# Supplementary Note: Side-Chain Edits at the Interface Between a Minibinder and a Ricin B Lectin Domain-Containing Protein

The surface covered by this binder combines the edge of a β-sheet with neighboring loops. Greasy side chains lie beside arginines, histidine and small polar residues, so the patch is neither purely hydrophobic nor purely charged. It belongs to a ricin B lectin domain-containing protein from *Kibdelosporangium phytohabitans*. All structures and binding effects described here were computed, not measured, and would need experimental confirmation.

Target sequence: MALGAAALVMTAGMANAADPAGRTIMSRDDSRCVHAVANTPAADVQVGACTVDDNSFRTVYYADAGNSEIRTASNLCVDGRAGRGGALEVQPCTGAASQRWNIVDDPATSHPFARLIKSAAHPGLVWDVHNHGAGSTVQLWDGIGGEHQSWIIARIAHPAS

Starting binder sequence: MRLTIRLEEDGPTSGYRASLADVRVFVEVIDEDDDYLYVYAFVEDPDGDITVYPLRLPRADVGDDPERIFEAAVRRVA

In the starting model, strands 2, 3 and 4 of the binder faced the target. Phe26, Phe42 and Ile50 of the binder met a hydrophobic area around the target's Phe113, while binder Asp49 paired with the target's Arg23. Each step below was compared with the working design, meaning the best predicted design up to that point.

## Strands 2 and 3 at the Phe113 loop

The first step made F26E/F42R. Phe26, on strand 2, had touched the target's His111, Pro112 and Phe113; Phe42, on strand 3, had touched Met26, Phe113 and Ile152. Checked in silico, F26E/F42R looked like a binder downgrade, and the working design was kept. The model gave no dependable placement, so new contacts cannot be described. Putting charge at two greasy positions probably hurt, though the two effects cannot be separated.

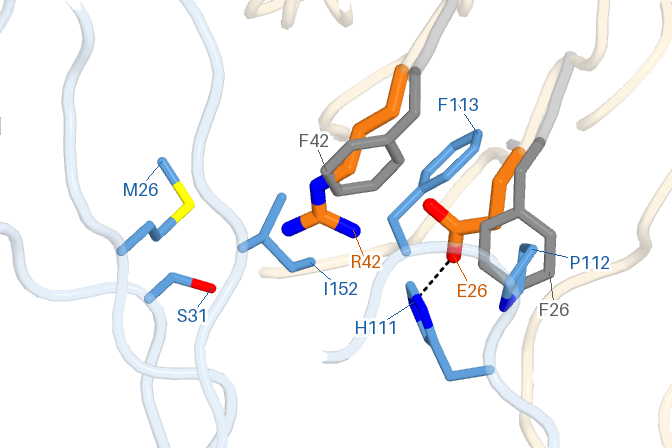
Close-up of F26E/F42R near the target's Met26, Ser31, His111, Pro112, Phe113 and Ile152, with old side chains gray, new ones orange and target residues blue. Here and below, any dashes link polar atoms that lie close in one sampled model; the text follows the consensus of the predictions, so the two can differ.

The next step made R2Q/R24P. Arg2, in a loop, had only marginal contact with the target's Arg28, Asp29 and Ser31, while Arg24, on strand 2, lay against Phe113. The status of R2Q/R24P was predicted affinity retained from the working design, which stayed unchanged. Neither new residue held a lasting contact, but Asp10, Arg17 and Tyr53 of the binder gained contacts with Ser110, Pro112 and Pro159, which may have compensated.

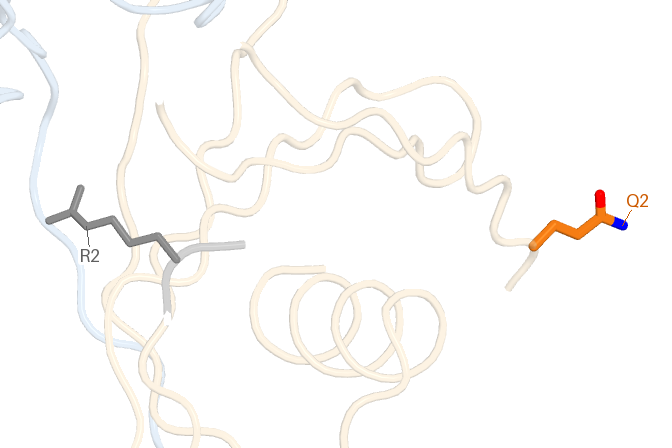
Close-up of R2Q with the old binder laid onto the new pose; no target residue is close enough to be drawn.

R6G/I50V followed. Arg6, on strand 1, had grazed the target's Ser110 and Pro112; Ile50, on strand 4, touched Phe113 and Ala154 and shared a backbone hydrogen bond with Arg155. After R6G/I50V, the binder was predicted to bind as before, and neither edit was kept. Gly6 touched nothing, whereas Val50 preserved all of Ile50's contacts, as might be expected of a slightly smaller aliphatic side chain.

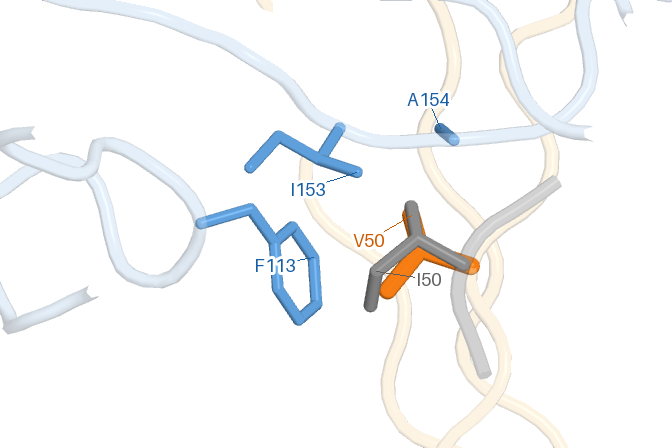
Close-up of I50V near the target's Phe113, Ile153 and Ala154.

F42S/I50L returned to two of these positions, with Phe42 still against Met26, Phe113 and Ile152, and Ile50 against Phe113 and Ala154. Where F42S/I50L was made, the binder's predicted affinity climbed, and both edits were carried forward. Ser42 kept only Phe113, and Leu50 kept the contacts of Ile50. The contacts do not explain the gain, nor does the pair show which edit produced it.

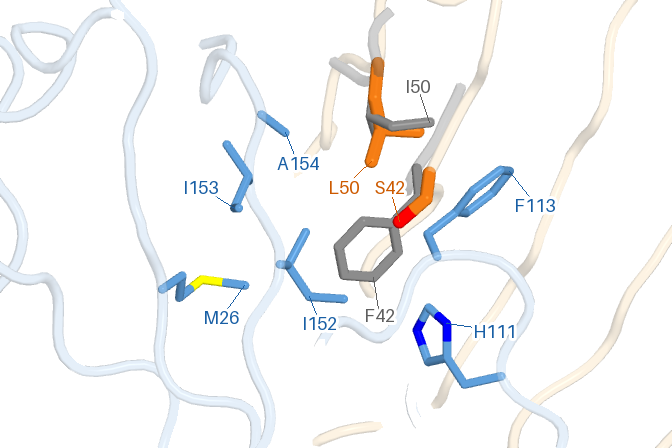
Close-up of F42S/I50L near the target's Met26, His111, Phe113, Ile152, Ile153 and Ala154.

## Strand 4 beside Phe113 and Ala154

The next step made E28S/L50Q. Glu28, on strand 2, had slight contact with the target's Arg28 and His111; Leu50 touched Phe113 and Ala154. E28S/L50Q within the binding region was predicted to disfavor binding strongly, and the working design stood. No reliable pose emerged. The polar amide of Gln50 probably suits this greasy spot poorly, but E28S may have contributed.

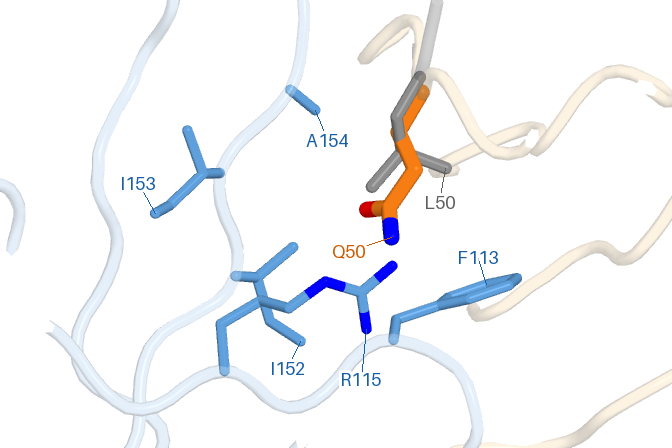
Close-up of L50Q near the target's Phe113, Arg115, Ile152, Ile153 and Ala154.

E8D/L50R tried a charge at the same position. Glu8, on strand 1, had no lasting contact, and Leu50 was as before. The binder bearing E8D/L50R was predicted to stick to the target far worse than the working design, so neither edit was kept. Arg50 still touched Phe113 and Ala154, and its side chain even gained a hydrogen bond to the backbone of Phe113. It also came close to the target's Arg115, and that like charge in a greasy setting is a likely cost.

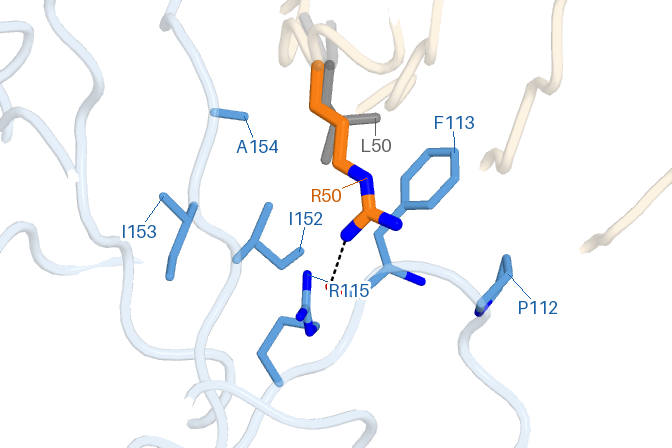
Close-up of L50R near the target's Pro112, Phe113, Arg115, Ile152, Ile153 and Ala154.

E28L/P54I changed Glu28, with its slight contacts to Arg28 and His111, and Pro54, on strand 4, which lay against the target's Ile156. Checked in silico, E28L/P54I looked like a severe binder downgrade, and the working design remained. The whole pose shifted: Leu28 met Met26, Ile54 moved to the target's Thr51 and Val52, and binder Arg24 lost Phe113. Greasier side chains brought new contacts here, but not a better predicted complex; the cause cannot be assigned to either edit.

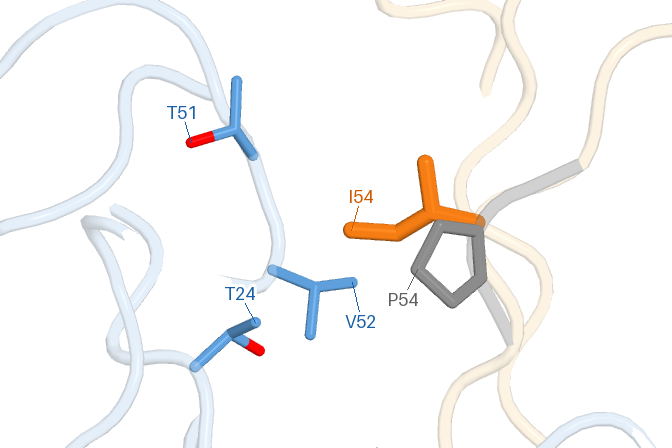
Close-up of P54I near the target's Thr24, Thr51 and Val52, with the old binder laid onto the new pose.

R17V/L50I came next. Arg17, in a loop, had rested on the target's Pro112, and Leu50 on Phe113 and Ala154. The status of R17V/L50I was predicted affinity diminished versus the working design, which was retained. Val17 was too short to keep a lasting contact, while Ile50 repeated those of Leu50. A hydrogen bond between binder Tyr40 and the target's Ser31 also disappeared, so the loss has several possible sources.

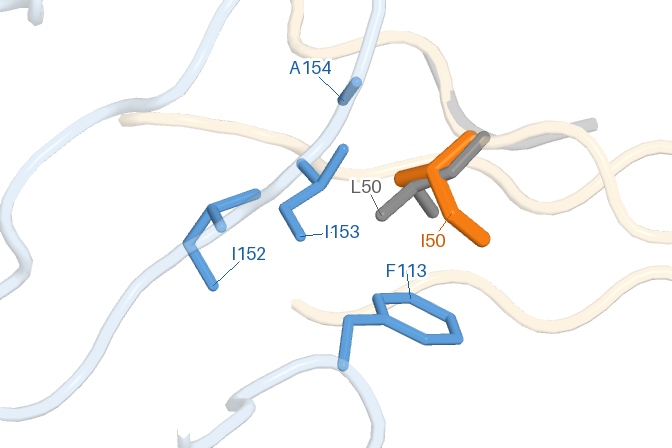
Close-up of L50I near the target's Phe113, Ile152, Ile153 and Ala154.

## The polar rim around Phe113

R24Y/E44I changed two residues that both touched Phe113: Arg24 on strand 2, which also sat near the like-charged Arg115, and Glu44 on strand 3. After R24Y/E44I, the binder was predicted to bind much more loosely, and neither edit was kept. Tyr24 and Ile44 both still touched Phe113, but the pose shifted. Contact with this ring was evidently not enough, and the contacts do not say which edit did the damage.

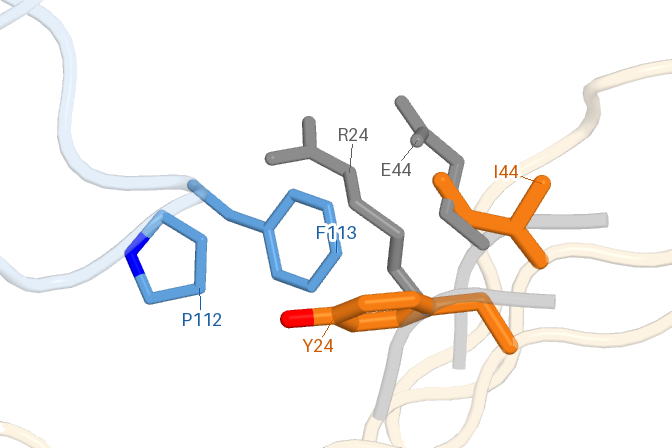
Close-up of R24Y/E44I near the target's Pro112 and Phe113.

S42L/P54S changed Ser42, which touched Phe113, and Pro54, which touched Ile156. Where S42L/P54S was made, the binder's predicted affinity slipped, and the working design was unchanged. Leu42 added Ile152 to its contacts, but Ser54 held nothing. Loss of the nonpolar contact at position 54 is a plausible reason, though S42L cannot be cleared.

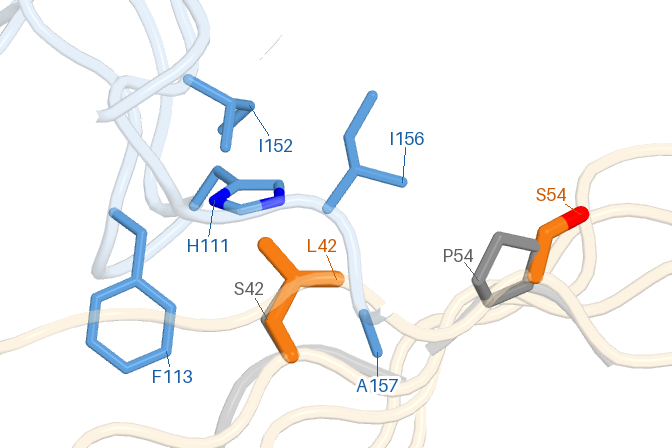
Close-up of S42L/P54S near the target's His111, Phe113, Ile152, Ile156 and Ala157.

E44F/T51Q changed Glu44, again against Phe113, and binder Thr51, on strand 4, which made only light contact with Ala154, Arg155 and Ala157. E44F/T51Q within the binding region was predicted to disfavor binding strongly, and both edits were dropped. No trustworthy pose was obtained, so the contacts offer no explanation.

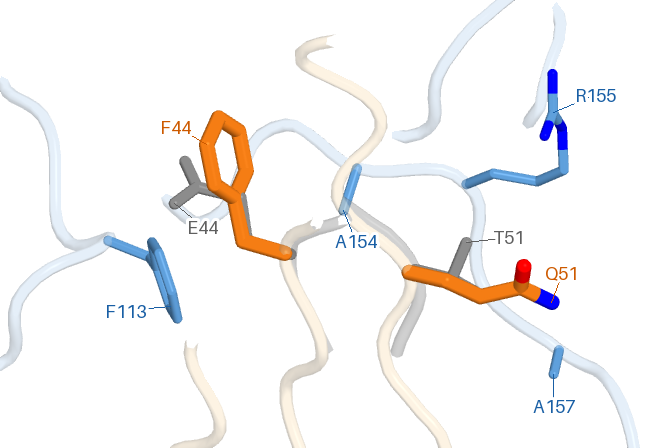
Close-up of E44F/T51Q near the target's Phe113, Ala154, Arg155 and Ala157.

E8A/T51A changed Glu8, which had no lasting contact, and Thr51, with the same light contacts. The binder bearing E8A/T51A was predicted to stick to the target as well as the working design, which was kept. Ala51 retained the light contacts of Thr51, consistent with a small side chain being sufficient there.

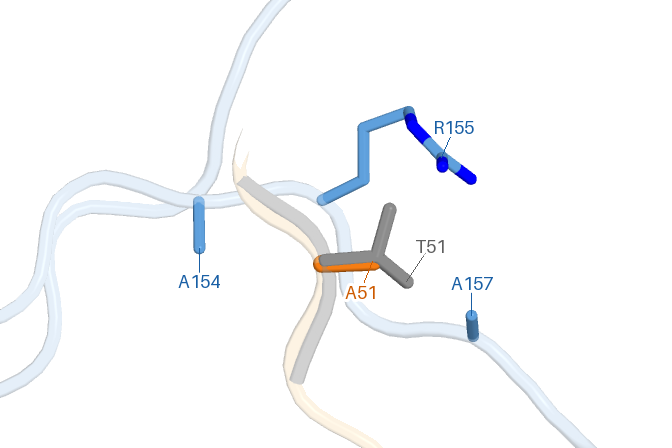
Close-up of T51A near the target's Ala154, Arg155 and Ala157.

## Strand 3 beside Met26 and Ser31

D10A/Y40L changed Asp10, a loop residue without lasting contact, and Tyr40, on strand 3, which touched Met26 and Ser31 and hydrogen-bonded to Ser31. Checked in silico, D10A/Y40L looked like a binder upgrade, and both edits were carried forward. Leu40 kept Met26 but gave up Ser31. An aliphatic side chain may suit Met26 well, although D10A could also have helped.

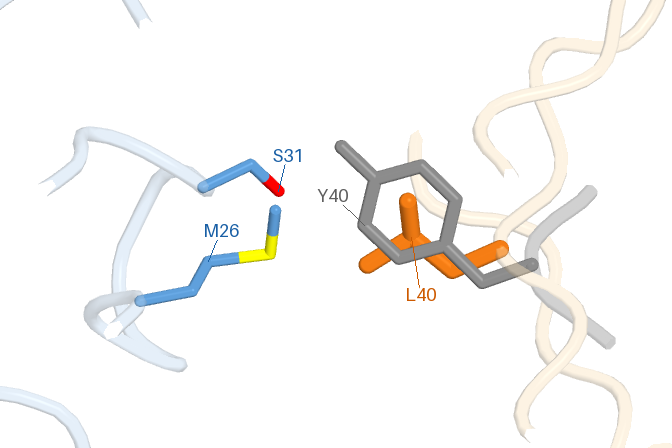
Close-up of Y40L near the target's Met26 and Ser31.

E9P/F26V changed Glu9, a loop residue without lasting contact, and Phe26, which still touched His111, Pro112 and Phe113. The status of E9P/F26V was predicted affinity retained from the working design, and neither edit was adopted. Val26 kept all three contacts, suggesting that a smaller nonpolar side chain can serve there.

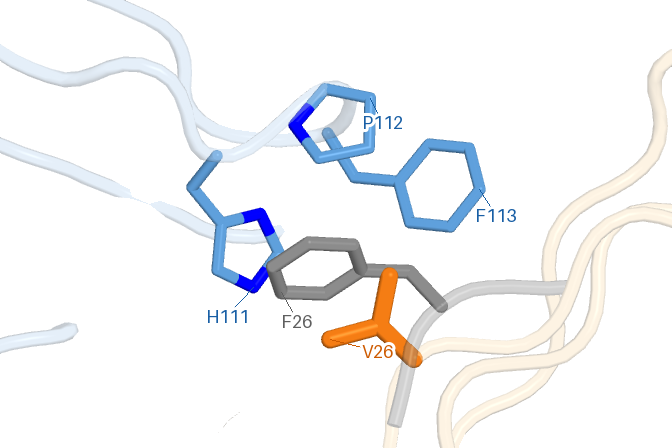
Close-up of F26V near the target's His111, Pro112 and Phe113.

E9P/L40H paired the same loop edit with a change to Leu40, which lay on Met26. After E9P/L40H, the binder was predicted to bind as before, and the working design stayed in place. His40 still reached Met26, while Val52, Pro54 and Leu55 of the binder lost contacts with Ala154, His158 and Pro159. Those losses had no clear predicted cost.

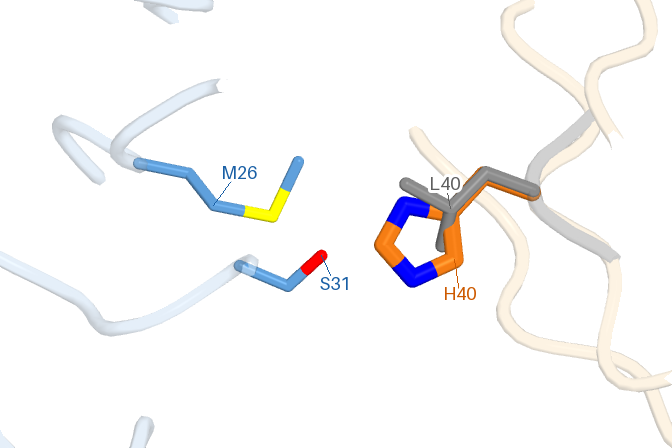
Close-up of L40H near the target's Met26 and Ser31, with the old binder laid onto the new pose.

L40I/L55G changed Leu40, on Met26, and Leu55, on strand 4, which touched Pro159. Where L40I/L55G was made, the binder's predicted affinity climbed, and both edits were carried forward. Ile40 touched Met26, Ser31 and Ile152; Gly55 touched nothing. Binder Glu28 formed a salt bridge with the target's Arg28, and Ile30 met Asp30 and Ser31. The broader nonpolar contact of Ile40 may have helped, but the pair does not isolate it.

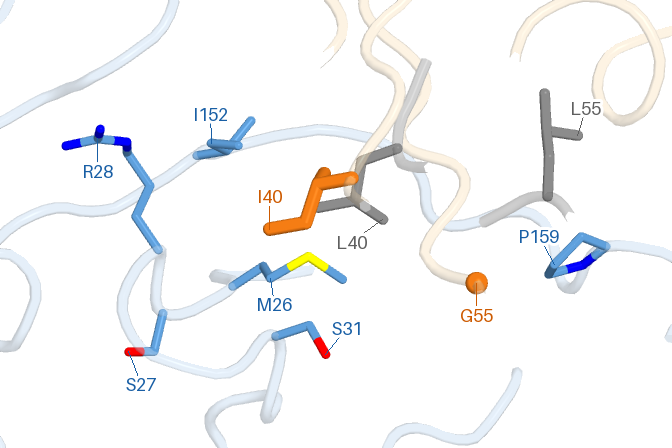
Close-up of L40I/L55G near the target's Met26, Ser27, Arg28, Ser31, Ile152 and Pro159.

F26D/S42R changed Phe26, on His111, Pro112 and Phe113, and Ser42, on Phe113. F26D/S42R within the binding region was predicted to disfavor binding strongly, and the working design was retained. No dependable pose resulted. As with the earlier charged pair at these positions, charge beside nonpolar neighbors is the likely problem, with the shares unresolved.

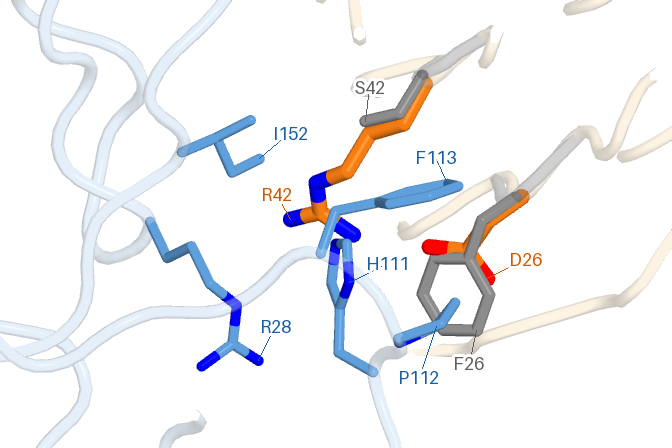
Close-up of F26D/S42R near the target's Arg28, His111, Pro112, Phe113 and Ile152, with the variant laid onto the earlier design's pose.

The best predicted design was therefore the one carrying D10A/Y40I/F42S/I50L/L55G relative to the start, and its computed affinity was far better than the starting design's.

Final binder sequence: MRLTIRLEEAGPTSGYRASLADVRVFVEVIDEDDDYLYVIASVEDPDGDLTVYPGRLPRADVGDDPERIFEAAVRRVA

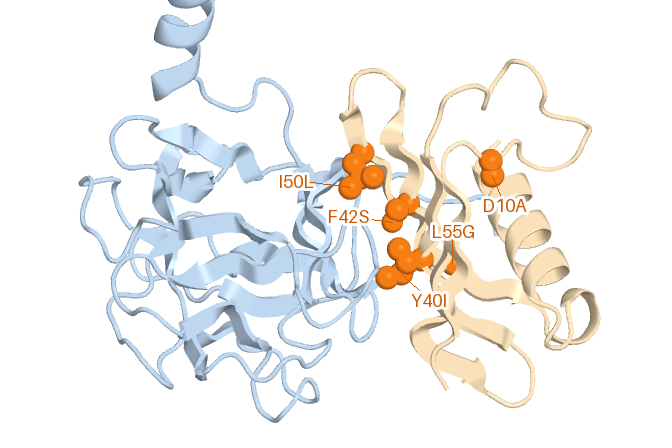
The whole final complex, with the target pale blue, the binder pale orange and the side chains that differ from the start shown as orange spheres.

## What this target wants from a binder

The predictions favor a nonpolar center framed by selected charges. Position 26 should carry a nonpolar side chain toward His111, Pro112 and Phe113; phenylalanine and valine both served, while acidic replacements appeared only in weakened pairs. Position 50 favors an aliphatic residue against Phe113 and Ala154. Glutamine and arginine there came with large predicted losses, and the case against arginine is the clearer one, because its partner edit touched nothing.

Position 40 favors leucine or isoleucine near Met26, though histidine was tolerated. At position 42, serine is the choice in the best design, and arginine is best avoided. Pro54 and Glu44 are worth keeping, since every pair that replaced either was predicted to be worse, but none isolated the cause. Position 51 seems to accept a small residue, and position 55 can be glycine.

Around this center, the final model pairs binder Arg2 with the target's Glu147, Glu28 with Arg28, and Asp49 with Arg23. Asp49 was never edited, nor was Val52, which touches Met26, Ile152, Ala154 and Ile156, so their importance is inferred from contacts alone. Above all, the predictions advise against judging an edit by its contacts only: Arg50 kept its neighbors and gained a hydrogen bond, yet its design was expected to bind far worse.